The binder covers a patch of the target, a quercetin dioxygenase-like cupin family protein from Alphaproteobacteria, formed by β-strand faces and the loops beside them. The patch is mostly apolar, with polar and charged groups around it. All structures and outcomes below were computed with a model that scores interfaces; none was measured.

Target sequence: MSPSNPKTMTVSHPGKAVRSPEGVATAPFWVEMLLEGGDGENTAMRATLDPGTITRWHTHPKGQLLYVLSGRGLAQNEGGPVENLRAGDAVWFAPGERHWHGAANDSPFSYVSIQPSENGSAVEWLDHVERRP

Starting binder sequence: SEREEEAERFLAEMRRKKREAVRAGRMNYLGTMRFSALVADYTEAFRRDDPDAEEYAEKLRELVNG

Backbone model:
């Protein structure tokens, strides 16, 4: 049976975060799934990154909306400048847009992200981010 | 080349099995994140002719068959 959004109101209280899967960032970060969903449905997660932790370059087939809960973060799309993020900011990454995000070197960073899946995929990881000045 | 074609066939099979696992509810969102990271690592190691490519391939098989 494929995963799908719950059929009625659910409340998710802060609970046990789990380590991110191996190989997605420069260090493990903590993830809590807020909403499971099947193809074409929203999924949502909360993530908490230690200072200096950044993801690999990646894409989302249906895009990603990222909303900052706390701390200071960084984000960059391919060919663009590094943007500084702070609580209350929102970032939209378009479908297929290569990007990365993470915590500033001197601050933790926490966010909610929403990324629907397509054909069993919500993310495609690419190369690691090369050293930043 | 025959080597590159073999890798392409392997990855195609892994992607098919991953989709089946997701549809069956055997793989959740975090699992799909891990799958994608393993594919990226396999592809880089394979491109470099790094023997670690076989280790990543085995991890991919375990992930989609579990």
């Amino acid at each position: 049976m494929s995963p799908s959004n719950p059929k009625t109101m659910t409340v998710s209280h802060p609970g046990k975060a789990v380590r991110s899967p191996e190989g997605v960032a420069t260090a493990p970060f903590w993830v809590e799934m807020l909403l499971e969903g099947g193809d074409g449905e929203n999924t949502a997660m909360r993530a908490t990154l230690d200072p200096g932790t950044i993801t690999r370059w990646h894409t989302h087939p249906k895009g990603q909306l990222l909303y900052v809960l706390s701390g200071r973060g960084l984000a960059q799309n391919e060919g663009g400048p590094v943007e500084n993020l702070r609580a209350g900011d929102a970032v939209w990454f378009a479908p297929g847009e290569r990007h990365w995000h993470g915590a500033a070197n001197d601050s933790p960073f926490s966010y909610v992200s929403i990324q629907p899946s397509e054909n069993g995929s919500a993310v495609e990881w690419l190369d690691h981010v090369e050293r930043r000045p | 080349s025959e080597r590159e074609e073999e890798a392409e066939r392997f990855l195609a099979e892994m992607r098919r099995k991953k989709r089946e696992a997701v549809r069956a509810g055997r793989m959740n969102y975090l699992g799909t994140m891990r799958f994608s990271a393993l594919v990226a690592d396999y592809t880089e190691a394979f491109r470099r002719d790094d023997p670690d490519a076989e280790e990543y391939a085995e991890k991919l098989r375990e992930l989609v068959n579990g």

The starting binder was a 66-residue helical minibinder and served as the first incumbent. On its second helix, Tyr29, Leu30 and Met33 lay against the target's apolar residues, including Val31, Met33 and Trp125. Ser36 hydrogen-bonded to the target backbone at Val123 and Trp125, and Asp41 formed a salt bridge with target Arg56. On the first helix, the Lys18 side chain reached the Gly120 backbone, while the backbones of Arg23, Ala24 and Gly25 bonded with the target's first two residues. Each edit below was made on the incumbent of its time.

## Trial 1

As a result of V22I, Y29F and L30F, predicted affinity decreased, and the incumbent stayed. Ile22 kept Val22's contact with target Gly120. Phe29 held target Met33 and Ala122 but exchanged Gln115 for Thr43. Phe30 spread from target Val31 onto Val18, Pro21 and Met33 as well. Elsewhere, Gly25 lost its backbone bond with target Met1, and Arg23 lost one of its backbone bonds to Ser2. Those losses may have outweighed the added aromatic contact.

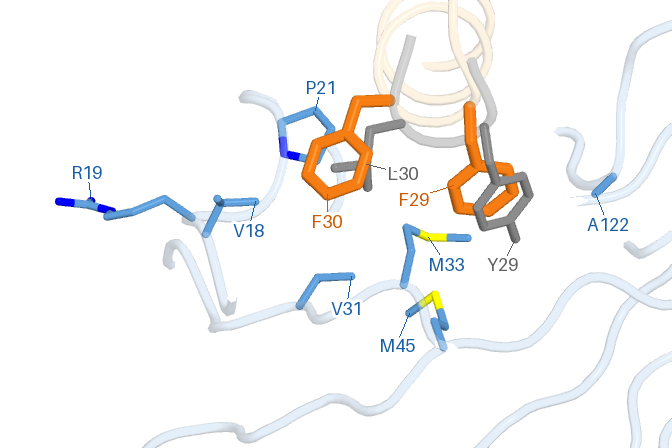
Close-up of Y29F and L30F, with the old side chains in gray, the new ones in orange and target residues, including Val31 and Met33, in blue. Throughout, dashed lines are the polar contacts of just the one model drawn; a bond that most other predictions lack is treated as absent in the text.

## Trial 2

Following R15N, Y29W and L30F, this binder was predicted to bind the target less tightly, so the incumbent was kept. Residue 15 had no steady contact before or after. Trp29 kept target Met33 but left Gln115 and Ala122 for Val31 and Met45. Phe30 again covered more of the target, touching Val18, Ser20, Pro21 and Val31. Binder Arg34 came off target Pro21, and Gly25 lost its bond with Met1. Tryptophan's bulk may have suited position 29 poorly.

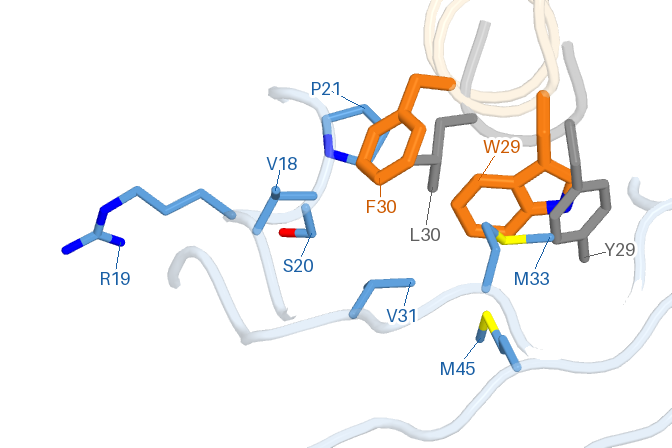
Close-up of Y29W and L30F beside target Val18, Pro21, Val31 and Met45.

## Trial 3

In simulations of the complex with the target, the A24V, G25V, A40T variant was predicted to bind far less favorably than the incumbent, which remained in place. Ala24 and Gly25 had each shared a backbone hydrogen bond with target Met1, and Ala40 had lightly touched Arg56, Trp125 and Leu126. The model settled on no reliable placement for the variant, so its new contacts cannot be read. Valine at position 25 probably restricted a loop that had relied on glycine's flexibility.

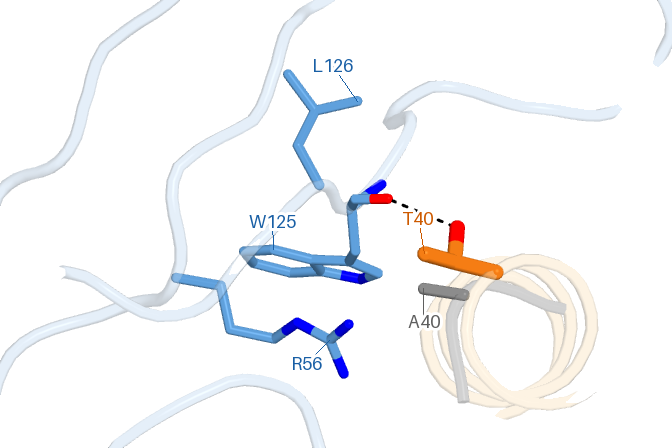
Close-up of A40T near target Arg56, Trp125 and Leu126.

## Trial 4

Y29L with T32R was expected to weaken binding, and the incumbent did not change. Arg32 gained a salt bridge with target Glu36 and a hydrogen bond to the Gly120 backbone, where Thr32 had made only slight contact. Leu29 touched target Met33 and Thr43 but no longer Gln115 or Ala122. Backbone bonds from Arg23 and Gly25 to the target's first residues were also lost. The new salt bridge apparently did not repay the loss of an aromatic ring and those bonds.

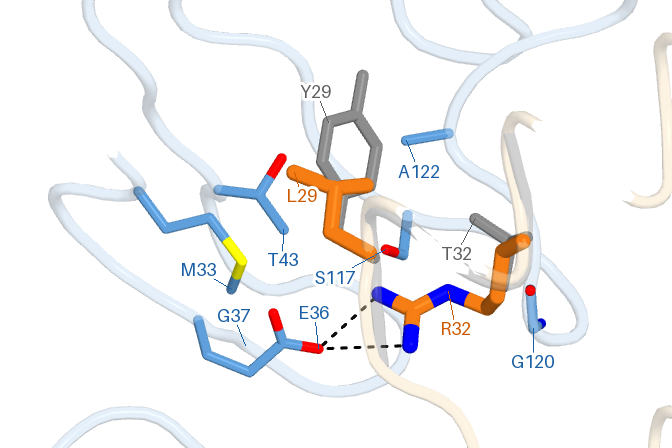
Close-up of Y29L and T32R near target Met33, Glu36, Thr43 and Gly120.

## Trial 5

Mutant Y29F, S36Q; predicted target binding was enhanced, and both edits were carried forward in a new incumbent. Phe29 kept all of Tyr29's contacts, added target Glu36 and Thr43, and made a backbone hydrogen bond to Glu36. Gln36 gave up Ser36's bonds to the Val123 and Trp125 backbones, bonding instead to target Ser121 and lying against Ser121 and Val123. Losing the tyrosine hydroxyl may have suited this largely apolar pocket, but Y29F had also appeared in trial 1, so the gain cannot be assigned to it alone.

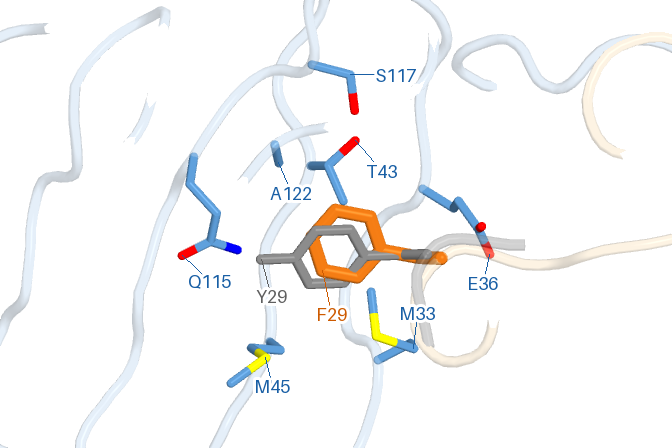
Close-up of Y29F near target Met33, Glu36, Thr43, Gln115 and Ala122.

## Trial 6

As a result of K18R, M33E and A40E, predicted affinity fell sharply, leaving the incumbent unchanged. Lys18 had bonded to the target backbone at Asn119 and Gly120; Arg18 had no lasting contact. Binder Met33 had packed against target Trp125, whereas Glu33 lay against Val18. Ala40 had also touched Trp125, and Glu40 had no steady partner. The whole binder sat differently, so these are not like-for-like comparisons. Two new acids beside an apolar surface probably disfavored the original placement.

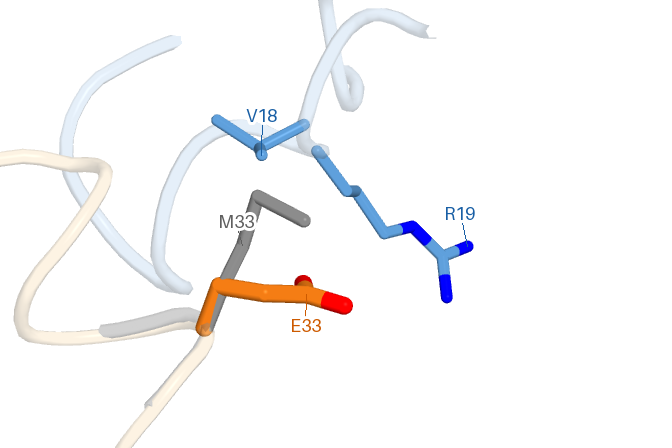
Close-up of M33E near target Val18 and Arg19, with the old binder laid onto the new pose.

## Trial 7

Following K18L, L30F and R34M, this binder was predicted to bind the target much less tightly, and the incumbent held its place. Lys18 had bonded to the Asn119 and Gly120 backbones, Leu30 had covered target Pro21, Val31 and Met33, and Arg34 had rested on Pro21. No dependable pose emerged to show what replaced these contacts. Leucine's side chain cannot hydrogen-bond as lysine's does, which may have contributed.

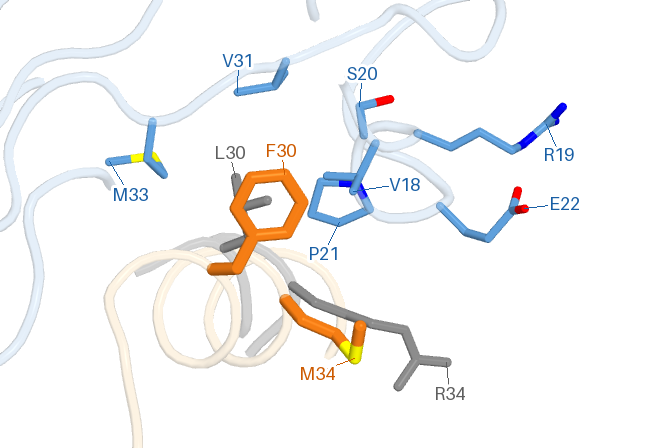
Close-up of L30F and R34M near target Val18, Pro21, Glu22 and Val31.

## Trial 8

In simulations of the complex with the target, the R34Y, E44A, E58R variant was predicted to bind more favorably than the incumbent and replaced it, with all three edits retained. Tyr34 rested on target Pro21, as Arg34 had. Glu44 had sat close to target Asp127, an acid beside an acid; Ala44 made no steady contact. Residue 58 touched nothing on the target before or after. Relief of the repulsion at Asp127 is a plausible contributor, although no variant tested it alone.

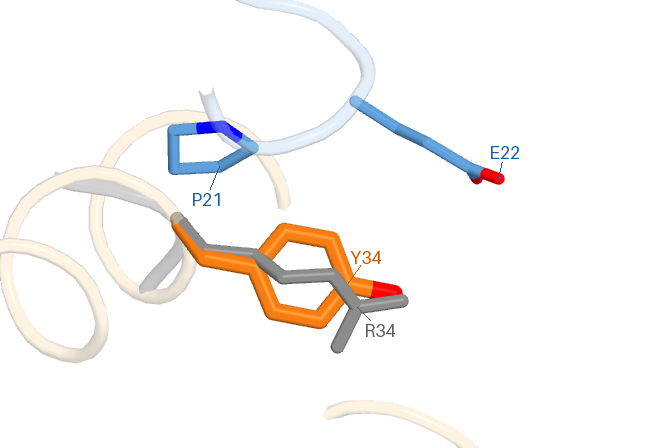
Close-up of R34Y near target Pro21 and Glu22.

## Trial 9

R19L, Q36E and A53R together were expected to improve binding, and all three passed into a new incumbent. Leu19 settled against target Asn119, which Arg19 had only grazed. Glu36 kept Gln36's hydrogen bond to Ser121 and its contacts with Ser121 and Val123. Residue 53 stayed clear of the target. Nearby, Lys18 exchanged its bond to the Gly120 backbone for one to Ser121, and binder Arg47 formed a salt bridge with target Asp127. That new charge pairing may have helped, but the edits cannot be separated.

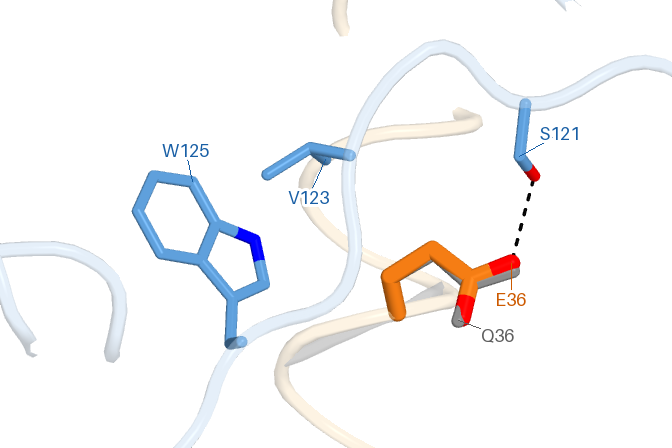
Close-up of Q36E near target Ser121, Val123 and Trp125.

## Trial 10

Mutant L19R, L30F, E36S; predicted target binding was diminished, and the incumbent remained. Arg19 only skimmed target Asn119. Phe30 added Val18 and Met33 to Leu30's contacts with Pro21 and Val31. Ser36 returned to the Val123 and Trp125 backbones, abandoning Ser121. Lys18 also lost its bonds to Ser121 and the Asn119 backbone, though it regained the one to Gly120. Poorer polar contact around Ser121 may have offset the wider reach of Phe30.

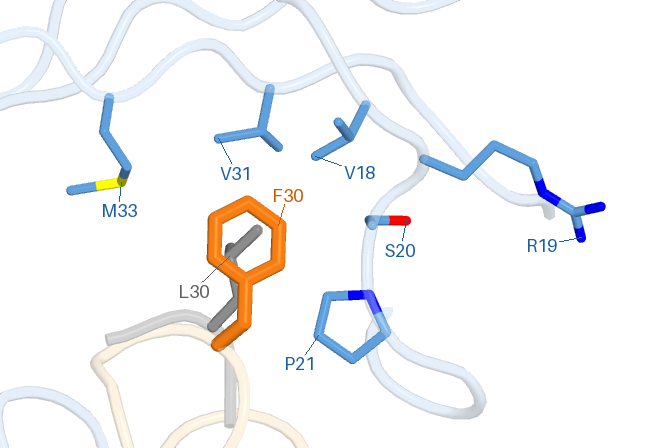
Close-up of L30F near target Val18, Pro21, Val31 and Met33.

## Trial 11

As a result of L30F and D41E, predicted affinity decreased, and neither edit was adopted. Phe30 kept target Pro21 and Val31 and added Val18. Glu41 preserved Asp41's salt bridge with target Arg56. Binder Phe29 even gained contact with Met45. No contact was lost, so the interface does not explain the decline.

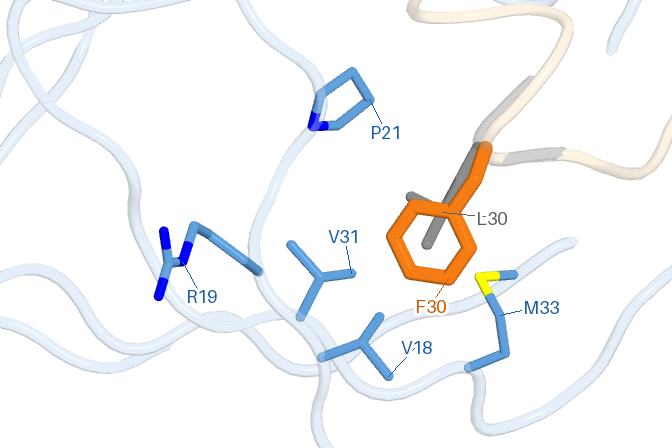
Close-up of L30F near target Val18, Pro21, Val31 and Met33.

## Trial 12

Following A24M, M33R and D41L, this binder was predicted to bind the target far less tightly, and the incumbent stood. Ala24 had shared a backbone bond with target Met1, binder Met33 had packed against Pro21 and Trp125, and Asp41 had paired with Arg56. The variant gave no trustworthy pose. Leu41 cannot form that salt bridge, and Arg33 would place charge among apolar neighbors; either could have hurt.

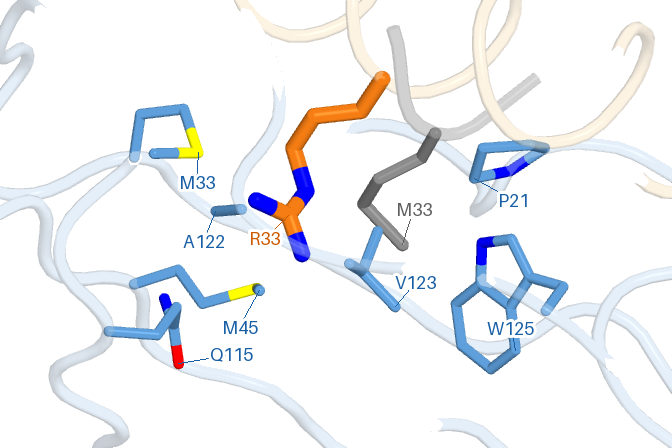
Close-up of M33R near target Pro21, Met33, Val123 and Trp125.

## Trial 13

In simulations of the complex with the target, the F29L, E36S, A40S variant was predicted to bind far less favorably than the incumbent, which was retained. Leu29 kept only target Met33, losing Thr43, Gln115 and Ala122. Ser36 left Ser121 and Val123 for Trp125. Ser40 exchanged Ala40's contact with Trp125 for a hydrogen bond to Arg56. Lys18 also lost its bonds to Ser121 and the Asn119 backbone. The smaller, non-aromatic Leu29 probably filled its pocket less completely.

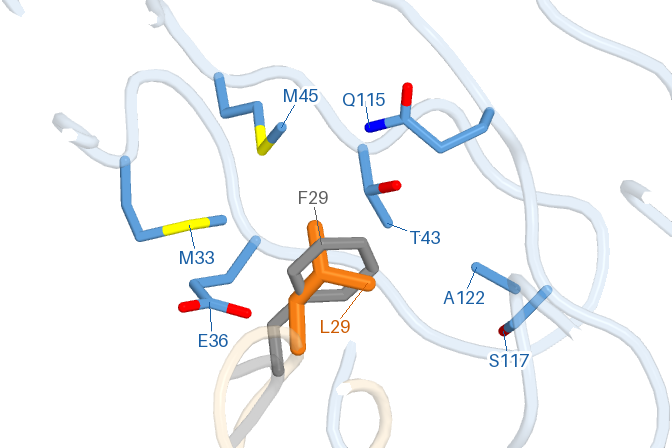
Close-up of F29L near target Met33, Thr43, Gln115 and Ala122.

## Trial 14

L30N with M33F was expected to weaken binding, so the incumbent continued. Asn30 gave up target Pro21 and Val31 for a hydrogen bond to the backbone of target Arg19. Phe33 held Trp125 and the backbone bond there, but exchanged Pro21 for Val123. Binder Arg47 also lost its salt bridge with Asp127. A polar side chain at position 30 probably suited the apolar surface poorly.

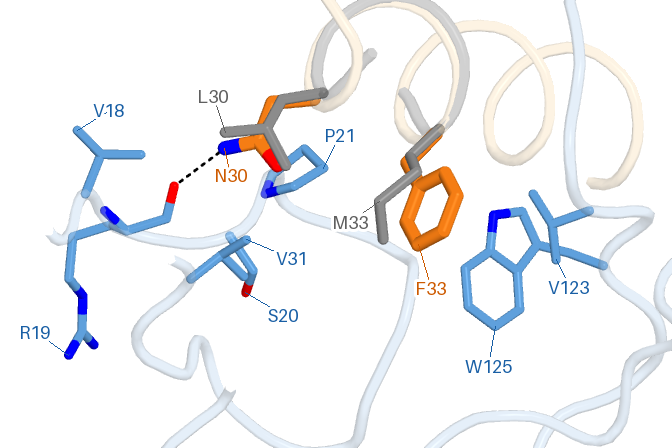
Close-up of L30N and M33F near target Arg19, Pro21, Val31, Val123 and Trp125.

## Trial 15

Mutant M33L, Y34W, A40D; predicted target binding was greatly diminished, and the incumbent persisted. Binder Met33 had covered target Pro21 and Trp125, Tyr34 had rested on Pro21, and Ala40 had touched Trp125. With no reliable pose, the fate of these contacts is unknown. An acid at position 40, beside Trp125, is one possible cause.

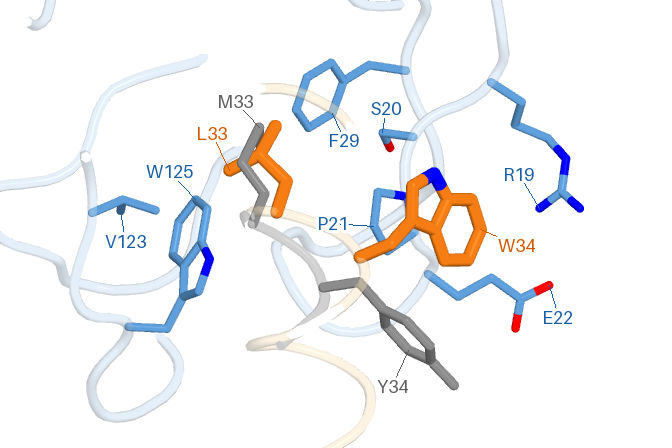
Close-up of M33L and Y34W near target Pro21, Glu22, Val123 and Trp125.

## Trial 16

As a result of T32R and Y34L, predicted affinity dropped sharply, and the incumbent was unaltered. Leu34 still lay on target Pro21. Arg32 only brushed Glu36, Gly37, Ser117 and Gly120, without the salt bridge seen in trial 4. Lys18 lost its bonds to Ser121 and the Asn119 backbone, and Leu19 came away from Asn119. This loosening around the first helix may account for part of the drop.

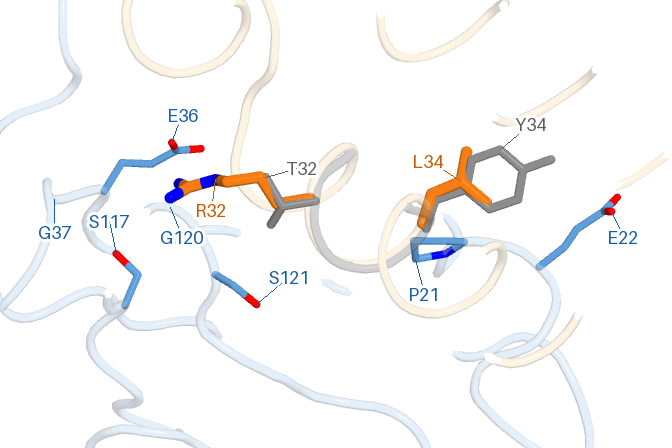
Close-up of T32R and Y34L near target Pro21, Glu36, Ser117 and Gly120.

## Trial 17

Following L30I, M33E and Y34L, this binder was predicted to bind the target much less tightly, and the incumbent was not displaced. Ile30 and Leu34 reproduced the contacts of the residues they replaced. Glu33 kept the backbone bond to target Trp125, but its side chain met Val123 instead of Pro21 and Trp125. Putting a charge in this apolar setting is the likeliest cost.

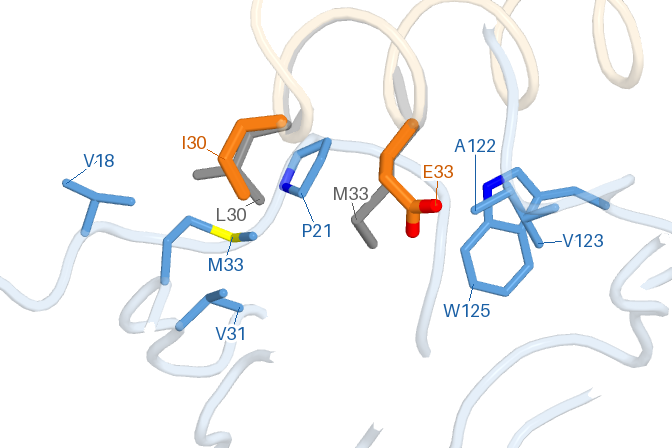
Close-up of L30I and M33E near target Pro21, Val31, Val123 and Trp125.

## Trial 18

In simulations of the complex with the target, the A24F, E36T, D41E variant was predicted to bind far less favorably than the incumbent, and none of its edits was kept. Phe24 retained the backbone bond with target Met1, and Glu41 retained the salt bridge with Arg56. Thr36 bonded to Trp125, losing Glu36's contacts with Ser121 and Val123. That loss may have mattered, but the contacts seem too little changed to explain so large a drop.

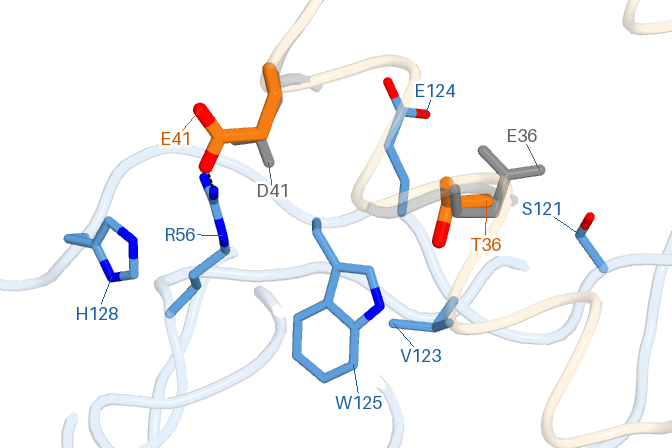
Close-up of E36T and D41E near target Arg56, Ser121, Val123 and Trp125.

## Best design and lessons

The best design was the incumbent set in trial 9, predicted to bind far better than the starting binder. It carried R19L, Y29F, R34Y, S36E, E44A, A53R and E58R.

Best binder sequence: SEREEEAERFLAEMRRKKLEAVRAGRMNFLGTMYFEALVADYTAAFRRDDPDREEYARKLRELVNG

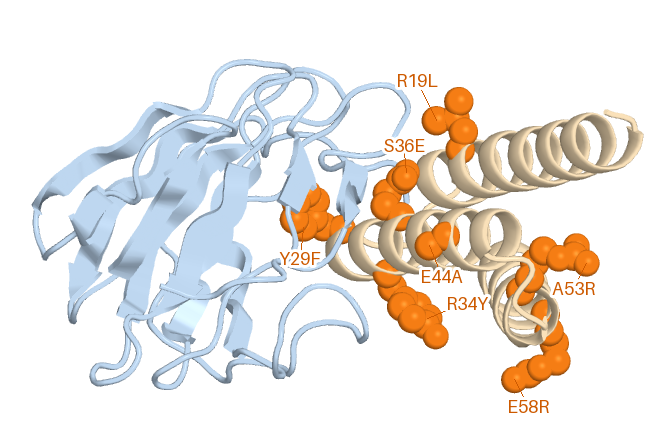
The whole final complex, with the target in pale blue, the binder in pale orange and the side chains that differ from the start as orange spheres.

The predictions favored a second helix with an apolar face and selected polar contacts around it. At position 29, phenylalanine against target Met33, Thr43, Gln115 and Ala122 was the preferred choice, although it also appeared in one losing combination; leucine and tryptophan appeared only in losing ones. Leucine at 30 and methionine at 33 were never bettered. Phenylalanine at 30 often touched more of the target, yet every combination containing it lost, so wider contact alone was a poor guide. Charge at 33 accompanied large losses each time.

Position 36 favored glutamine or glutamate, which reached target Ser121 and Val123, over serine or threonine. Tyrosine at 34 suited Pro21, while Ala40 was best left small and apolar beside Trp125. Asp41 was worth keeping opposite Arg56: glutamate preserved the salt bridge but appeared only in losing combinations. Near target Asp127, the predictions favored avoiding an acid at 44 and keeping Arg47 available to pair with it.

On the first helix, they favored Lys18 for its hydrogen bonds, Leu19 against Asn119, and the original Ala24 and Gly25, whose backbones met target Met1. Arginine at 32 was not supported, even when it formed a salt bridge. Because edits were always made in combination, these preferences remain provisional position by position.